The target was a toxin from Sphingomonadales, with the sequence: MRDIRLTRAAERDIGDIERFSAAEFGSAATFEYLTGLHEAMAHLRNFPGLGVPRDDLKPDVRSLRYASHRIYYRPMPRGILIQRILHYARQVRREMLDDR

The starting antibody Fv, with its heavy chain (HC) and light chain (LC) each numbered sequentially, was: VH: DVQLQESGPSLVKPSQTLSLTCSVTGDSISSDEWSWIRKFPGNRLEYMGYVDSNGNTNYNPSLKSRISITRDTSKNQYYLDLNSVTTEDTATYYCANNSGTYWGQGTLVTVSA VL: DIVLTQSPATLSVTPGNSVSLSCRASQSIGFLLHWYQQKSHESPRLLIKYAELLLSGIPSRFSGSGSGTDFTLSINSVETEDFGMYFCQQGNGGNPTFGGGTKLEIK

Co-folded model of the target and the binder:
Amino acid sequence: MRDIRLTRAAERDIGDIERFSAAEFGSAATFEYLTGLHEAMAHLRNFPGLGVPRDDLKPDVRSLRYASHRIYYRPMPRGILIQRILHYARQVRREMLDDR
Amino acid sequence: DVQLQESGPSLVKPSQTLSLTCSVTGDSISSDEWSWIRKFPGNRLEYMGYVDSNGNTNYNPSLKSRISITRDTSKNQYYLDLNSVTTEDTATYYCANNSGTYWGQGTLVTVSA
Amino acid sequence: DIVLTQSPATLSVTPGNSVSLSCRASQSIGFLLHWYQQKSHESPRLLIKYAELLLSGIPSRFSGSGSGTDFTLSINSVETEDFGMYFCQQGNGGNPTFGGGTKLEIK
């Protein structure tokens, strides 16, 4: 069975997205956004190659755009590890991509 | 790593205010949201409320008239005050970040005459 | 309030067997359902967020599924360290609620 794993930073990123969206757009829009984000991660679990390679950051890292964010992830033997979920305009550095 | 530690009295008399401190190390309390959760005898968990990164609070409606959560960023601590306690407030009290990834060890508070 | 109903209240299992724990919400919560483990004399440990997303460091024998109102935590080949309480939790707009828990105990 293939799983979707979150680092602690990715979990915090999702929480930040939820709080920002709820404050800015209300609960209904936030629910819809998070549902789409979850579906995007499920697609990555099924098709780990969907994202573009980001070897410029770290070996085996890929990214996929979802709406206003990019999902940074690494394929794993038994699924995927979501490392960060950051606004697409954010400058990303390798030290932000921790497997913990 | 982030660590949380509850402190405060283990025994409080009915009608008094229960006051607890959570000390946070390894992260600034300004960078996250921080909550209080309690576990009653019989293993029922209740979310009490949180303080956000701006100092704004959100409380469980069932507690809203008697709960206060505050913080002191210079001490890296946040606090629970629960007014007018009864024996039904006897529980193990946990501090945690709001996302639930870091928890304190918990402190048992008994409300007894 | 959104009520989360966990069943069964107690599950007895022999190590090596697999189990499934149920959590049902009184109204649709989409994927906004999280699972915690709490062993005796320990703090809760977050296992799964958003129905099926495992936290880093959680053993792969744990998995989550479901959406809307019906959610399942599965443990494939239970190990002795897995015995304890399991709670589901929903995060509804600042009034989170917990299920009543399922006790996983050795048969």

All structures and binding outcomes are computed predictions, and none has been confirmed by experiment.

With arginine in place of LC Phe31, predicted binding held steady versus the starting design, which remained the reference. Phenylalanine at this CDR-L1 position lay against target Thr35 and His38, whereas arginine kept only His38. The Thr35 contact therefore appeared dispensable.

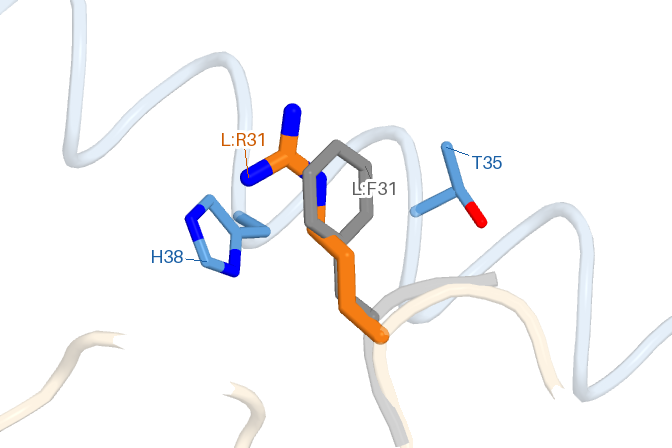
Arginine (orange) in place of LC Phe31 (gray), with target Thr35 and His38 (blue). Throughout, dashed lines are the polar contacts of just the one model drawn; the text goes by what most predictions agree on, which may be fewer bonds.

For isoleucine in place of LC Leu32, computed affinity was retained, and the reference stood. Both isomers rested on target Phe31. A hydrogen bond from LC Tyr50 to target Glu18 disappeared without evident cost.

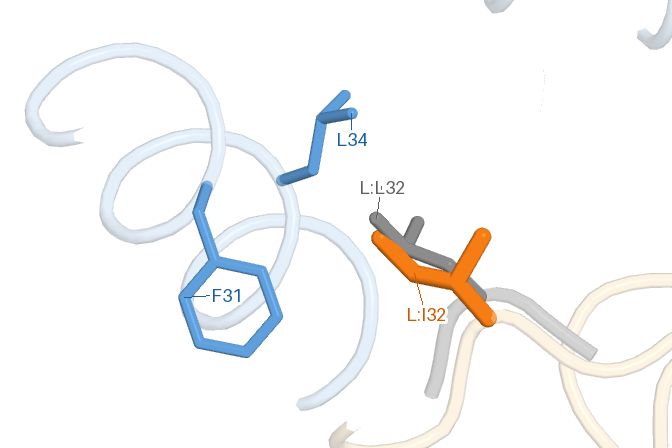
Isoleucine in place of LC Leu32, with target Phe31 and Leu34.

Lysine in place of HC Asn98 rendered the Fv a more potent binder in the prediction, and this mutant became the reference. Neither residue at this CDR-H3 position touched the target consistently. Elsewhere, LC Phe31 reached target Leu34, while LC Tyr50 lost its bond to target Glu18 and LC Leu53 left target His38. These contacts did not explain the gain.

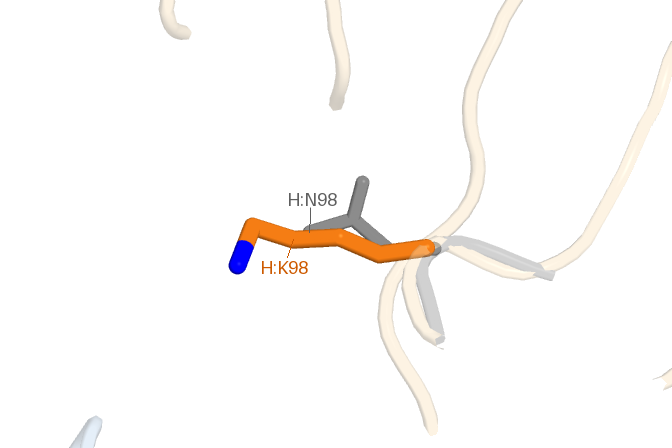
Lysine in place of HC Asn98, with no target residue near enough to be drawn.

In terms of modelled binding, histidine in place of HC Asp27 and tyrosine in place of LC Ser56 made the Fv superior to the reference, and both were carried forward. His27 gave up a salt bridge to target Arg12. Tyr56, in CDR-L2, kept the main-chain hydrogen bond to target Leu6 and lost serine's bond to target Asp99, but lay against target Thr7, Arg8 and Arg100 and hydrogen-bonded to Arg8. This broader contact plausibly helped, although the mutant did not separate the two changes.

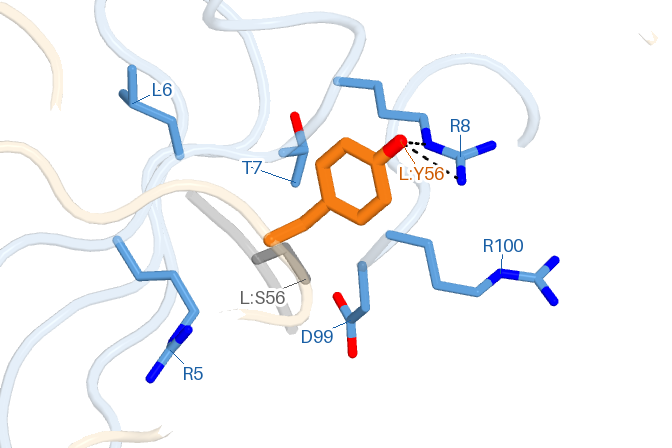
Tyrosine in place of LC Ser56, with target Leu6, Thr7, Arg8, Asp99 and Arg100.

The mutant with arginine in place of HC Ser31, asparagine in place of LC Phe31 and isoleucine in place of LC Leu55 was predicted to lose much affinity and was dropped. Arg31 only grazed target Arg19, and Asn31 kept target His38 but not Leu34 or Thr35. Leu55 had met target Glu11 and bonded through its backbone to target Arg5, both of which isoleucine merely brushed. The salt bridge from LC Lys49 to target Glu11 also broke. Looser LC packing was a likely cause.

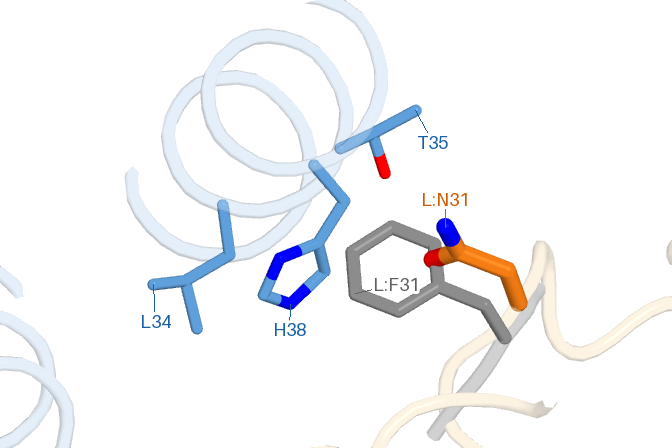
Asparagine in place of LC Phe31, with target Leu34, Thr35 and His38.

Serine in place of both LC Glu52 and LC Tyr56 was expected to leave the Fv binding less tightly, so the reference was kept. Ser52 still hydrogen-bonded to target His38 but lacked glutamate's packing there and its salt bridge to target Arg45. Ser56 retained only the main-chain bond to target Leu6. Serine seemed too short to cover either patch.

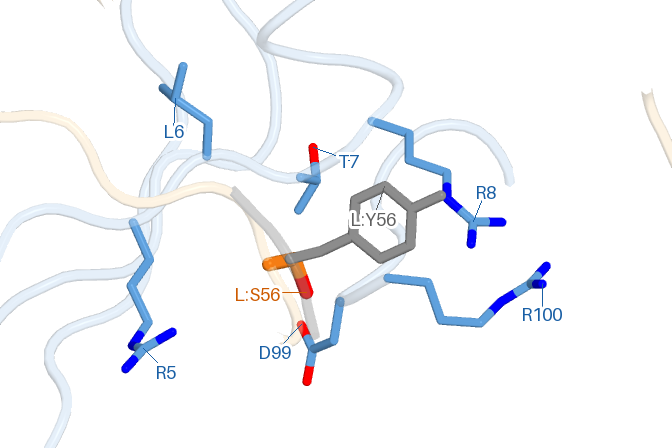
Serine in place of LC Tyr56, with target Leu6, Thr7, Arg8 and Arg100.

With tyrosine in place of HC Ser99, glycine in place of LC Phe31 and proline in place of LC Leu54, predicted binding deteriorated sharply versus the reference, which stood. The Fv shifted on the target, with Tyr99 meeting target Glu18 and Arg19 and Gly31 scarcely reaching target His38. Leu54 had paired its backbone with target Ile4 and Leu6, and those hydrogen bonds vanished. Proline has no amide hydrogen to donate and probably disrupted this strand pairing, though the other changes may have contributed.

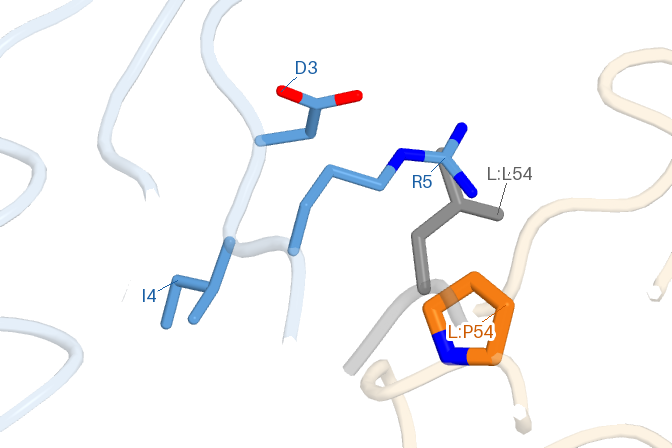
Proline in place of LC Leu54, with target Asp3, Ile4 and Arg5.

For asparagine in place of LC Leu54 and threonine in place of LC Tyr56, computed affinity diminished versus the reference, and neither was kept. Asn54 preserved both the strand pairing and the packing against target Arg5. Thr56 held target Leu6 and Arg100 but lost Thr7 and Arg8, making removal of the ring the likelier cause.

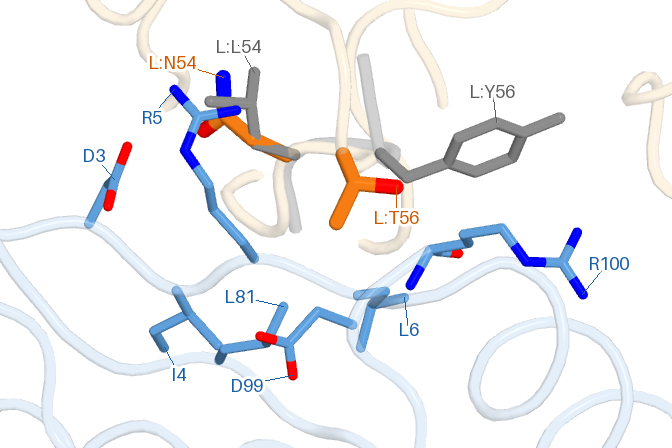
Asparagine in place of LC Leu54 and threonine in place of LC Tyr56, with target Ile4, Arg5, Leu6 and Arg100.

Phenylalanine in place of LC Leu53 rendered the Fv neither more nor less potent in predicted binding and was not adopted. The ring occupied leucine's hydrophobic patch of target Ile4, Leu6 and Met41 and added His38. The loss of contacts from LC Phe31 to target Leu34 and from LC Tyr50 to target Glu18 may have offset that addition.

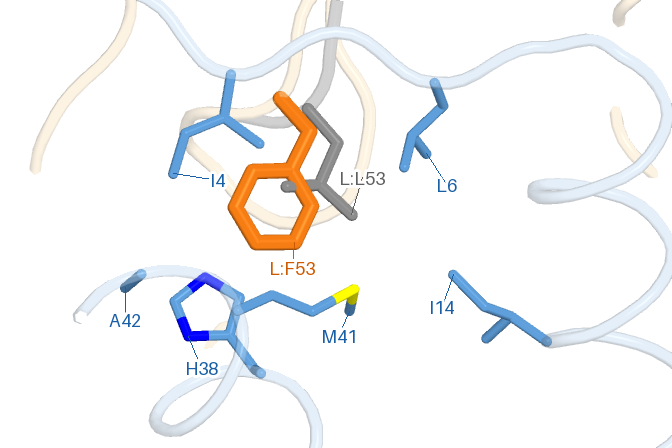
Phenylalanine in place of LC Leu53, with target Ile4, Leu6, His38 and Met41.

In terms of modelled binding, phenylalanine in place of LC Tyr56 put the Fv on par with the reference, which kept its tyrosine. Phenylalanine covered target Thr7, Arg8 and Arg100 as before, losing only the hydrogen bond to Arg8. The hydroxyl thus appeared to contribute little.

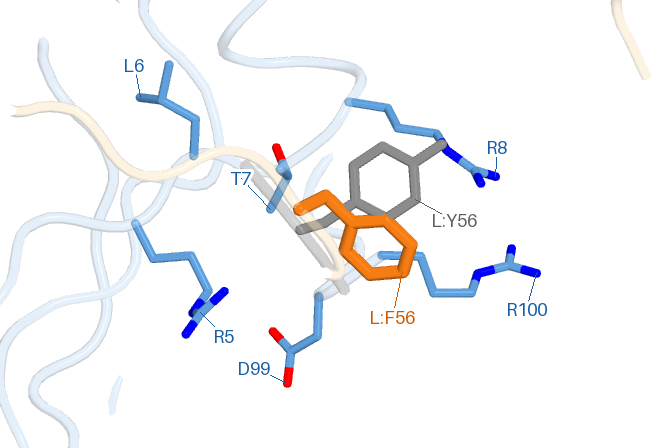
Phenylalanine in place of LC Tyr56, with target Thr7, Arg8 and Arg100.

The mutant with arginine in place of HC Ser99, histidine in place of LC Lys49 and lysine in place of LC Leu55 was predicted to lose a great deal of affinity and was set aside. Arg99 formed a salt bridge with target Glu18 but approached the like charge of target Arg19. The salt bridge to target Glu11 passed from framework position 49 to Lys55. LC Phe31 left target Leu34 and Thr35, and LC Leu53 left target Met41. The new ion pairs apparently could not compensate for repulsion and lost packing.

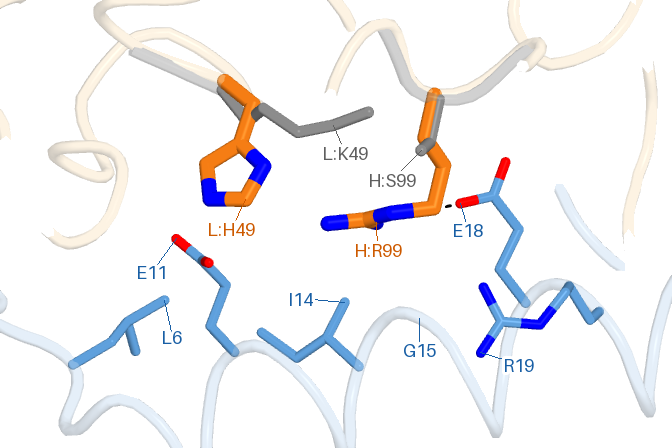
Arginine in place of HC Ser99 and histidine in place of LC Lys49, with target Glu11, Glu18 and Arg19, the reference being overlaid on the mutant's pose.

Serine in place of LC Gly30, phenylalanine in place of LC Tyr50 and arginine in place of LC Tyr56 were expected to leave the Fv binding far less tightly, and the reference stayed. Ser30 gained contacts with target Phe31 and Thr35, and Phe50 exchanged the bond to target Glu18 for contact with target His38. Arg56 lost the main-chain bond to target Leu6 and sat near target Arg8, while LC Lys49 lost its salt bridge. Charge repulsion at position 56 may have loosened the strand pairing.

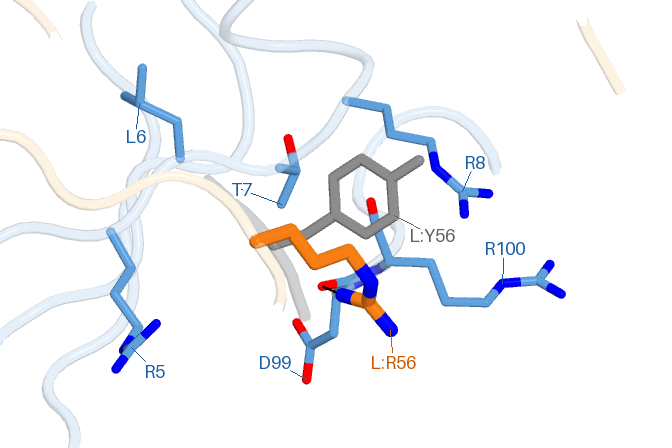
Arginine in place of LC Tyr56, with target Leu6, Arg8 and Arg100.

With tryptophan in place of both HC Glu33 and LC Tyr50, and tyrosine in place of LC Glu52, predicted binding held steady, leaving the reference unchanged. Trp33 kept target Arg19 and added Ala22. Trp50 lost the bond to target Glu18 but spread from target Ile14 onto Leu34, Leu37, His38 and Met41. Tyr52 kept target His38 and traded the salt bridge for packing against target Arg45 and Ile4. The added packing may have only balanced the lost polar interactions.

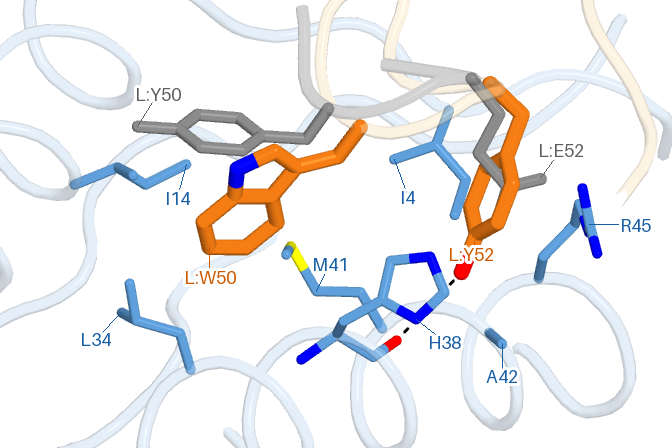
Tryptophan in place of LC Tyr50 and tyrosine in place of LC Glu52, with target Ile4, Ile14, Leu34, His38, Met41 and Arg45.

For leucine in place of LC Lys49, glutamate in place of LC Tyr50 and arginine in place of LC Leu55, computed affinity diminished greatly, and none was kept. The mutant could not be placed reliably on the target, so its contacts were unknown. In the reference, Lys49 and Leu55 met target Glu11, and Tyr50 met target Ile14 and Glu18. Glutamate would presumably be unwelcome near those acidic residues.

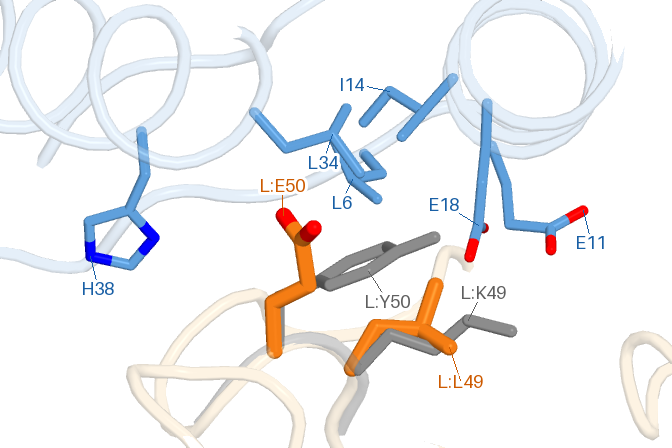
Leucine in place of LC Lys49 and glutamate in place of LC Tyr50, overlaid on the reference pose, with target Glu11, Ile14 and Glu18.

Serine in place of LC Tyr56 rendered the Fv a less potent binder in the prediction, so tyrosine stayed. The main-chain bond to target Leu6 survived, but contacts with target Thr7, Arg8 and Arg100 did not. LC Ser60 also lost its bond to target Arg5, and LC Phe31 left target Leu34. This reversion isolated position 56 and, given the tolerance for phenylalanine, pointed to the aromatic ring as the useful feature.

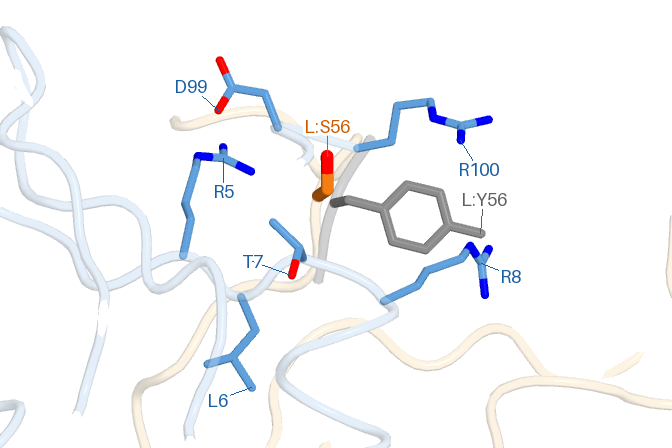
Serine in place of LC Tyr56, with target Arg5, Leu6, Thr7, Arg8 and Arg100.

In terms of modelled binding, aspartate in place of HC Glu33, tryptophan in place of LC Leu32 and alanine in place of LC Asn92 made the Fv superior to the reference, and all were adopted. Asp33 kept target Arg19, while Ala92 skimmed target Phe31 instead of Glu18. Whereas leucine had met only target Phe31, Trp32 also covered Glu18, Thr30 and Leu34. HC Lys98 gained a salt bridge to target Glu18, and LC Lys49 lost its bridge to target Glu11, which was evidently not essential. The larger ring plausibly contributed but was not tested alone.

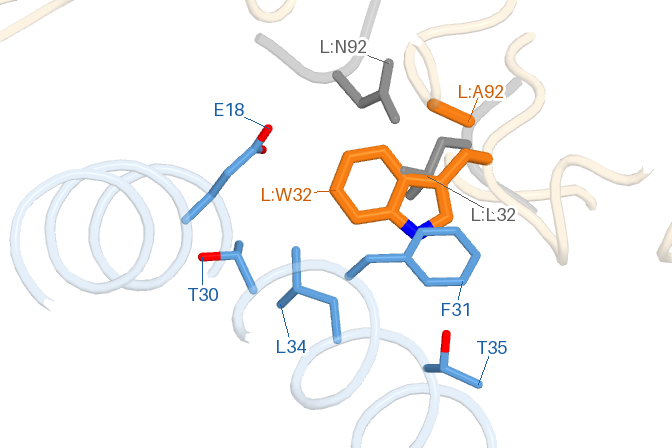
Tryptophan in place of LC Leu32 and alanine in place of LC Asn92, with target Glu18, Thr30, Phe31 and Leu34.

This mutant was the best overall, with a confidently modelled interface and predicted binding far above that of the starting design. It carried HC His27, Asp33 and Lys98 and LC Trp32, Tyr56 and Ala92, in the sequence: VH: DVQLQESGPSLVKPSQTLSLTCSVTGHSISSDDWSWIRKFPGNRLEYMGYVDSNGNTNYNPSLKSRISITRDTSKNQYYLDLNSVTTEDTATYYCANKSGTYWGQGTLVTVSA VL: DIVLTQSPATLSVTPGNSVSLSCRASQSIGFWLHWYQQKSHESPRLLIKYAELLLYGIPSRFSGSGSGTDFTLSINSVETEDFGMYFCQQGAGGNPTFGGGTKLEIK

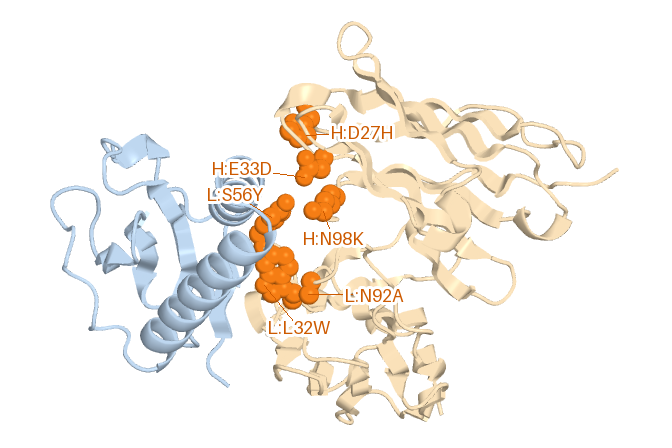
The final complex, with the target pale blue, the Fv pale orange and side chains that differ from the start as orange spheres.

Overall, the predictions favored a binder anchored by CDR-L2, with the backbones of LC 54 and 56 paired to target Ile4 and Leu6. The clearest preference was an aromatic ring at LC 56, against target Thr7 and Arg8. Leucine or phenylalanine suited the hydrophobic patch at LC 53, and phenylalanine or arginine served at LC 31 against target His38. LC 50 was aromatic in every well-ranked design, and LC 52 accepted glutamate or tyrosine, both long enough to reach target Arg45. Lysine was favored at HC 98, as was a combination that put tryptophan at LC 32, while HC Asp32 and Asp33 faced target Arg12 and Arg19.

The predictions argued against small or positively charged residues at LC 56 and proline at LC 54. They also disfavored shrinking LC Phe31, enlarging HC Ser99, and replacing LC Lys49 or Leu55 beside target Glu11. Apart from serine at LC 56, these cautions rested on mutants carrying several changes.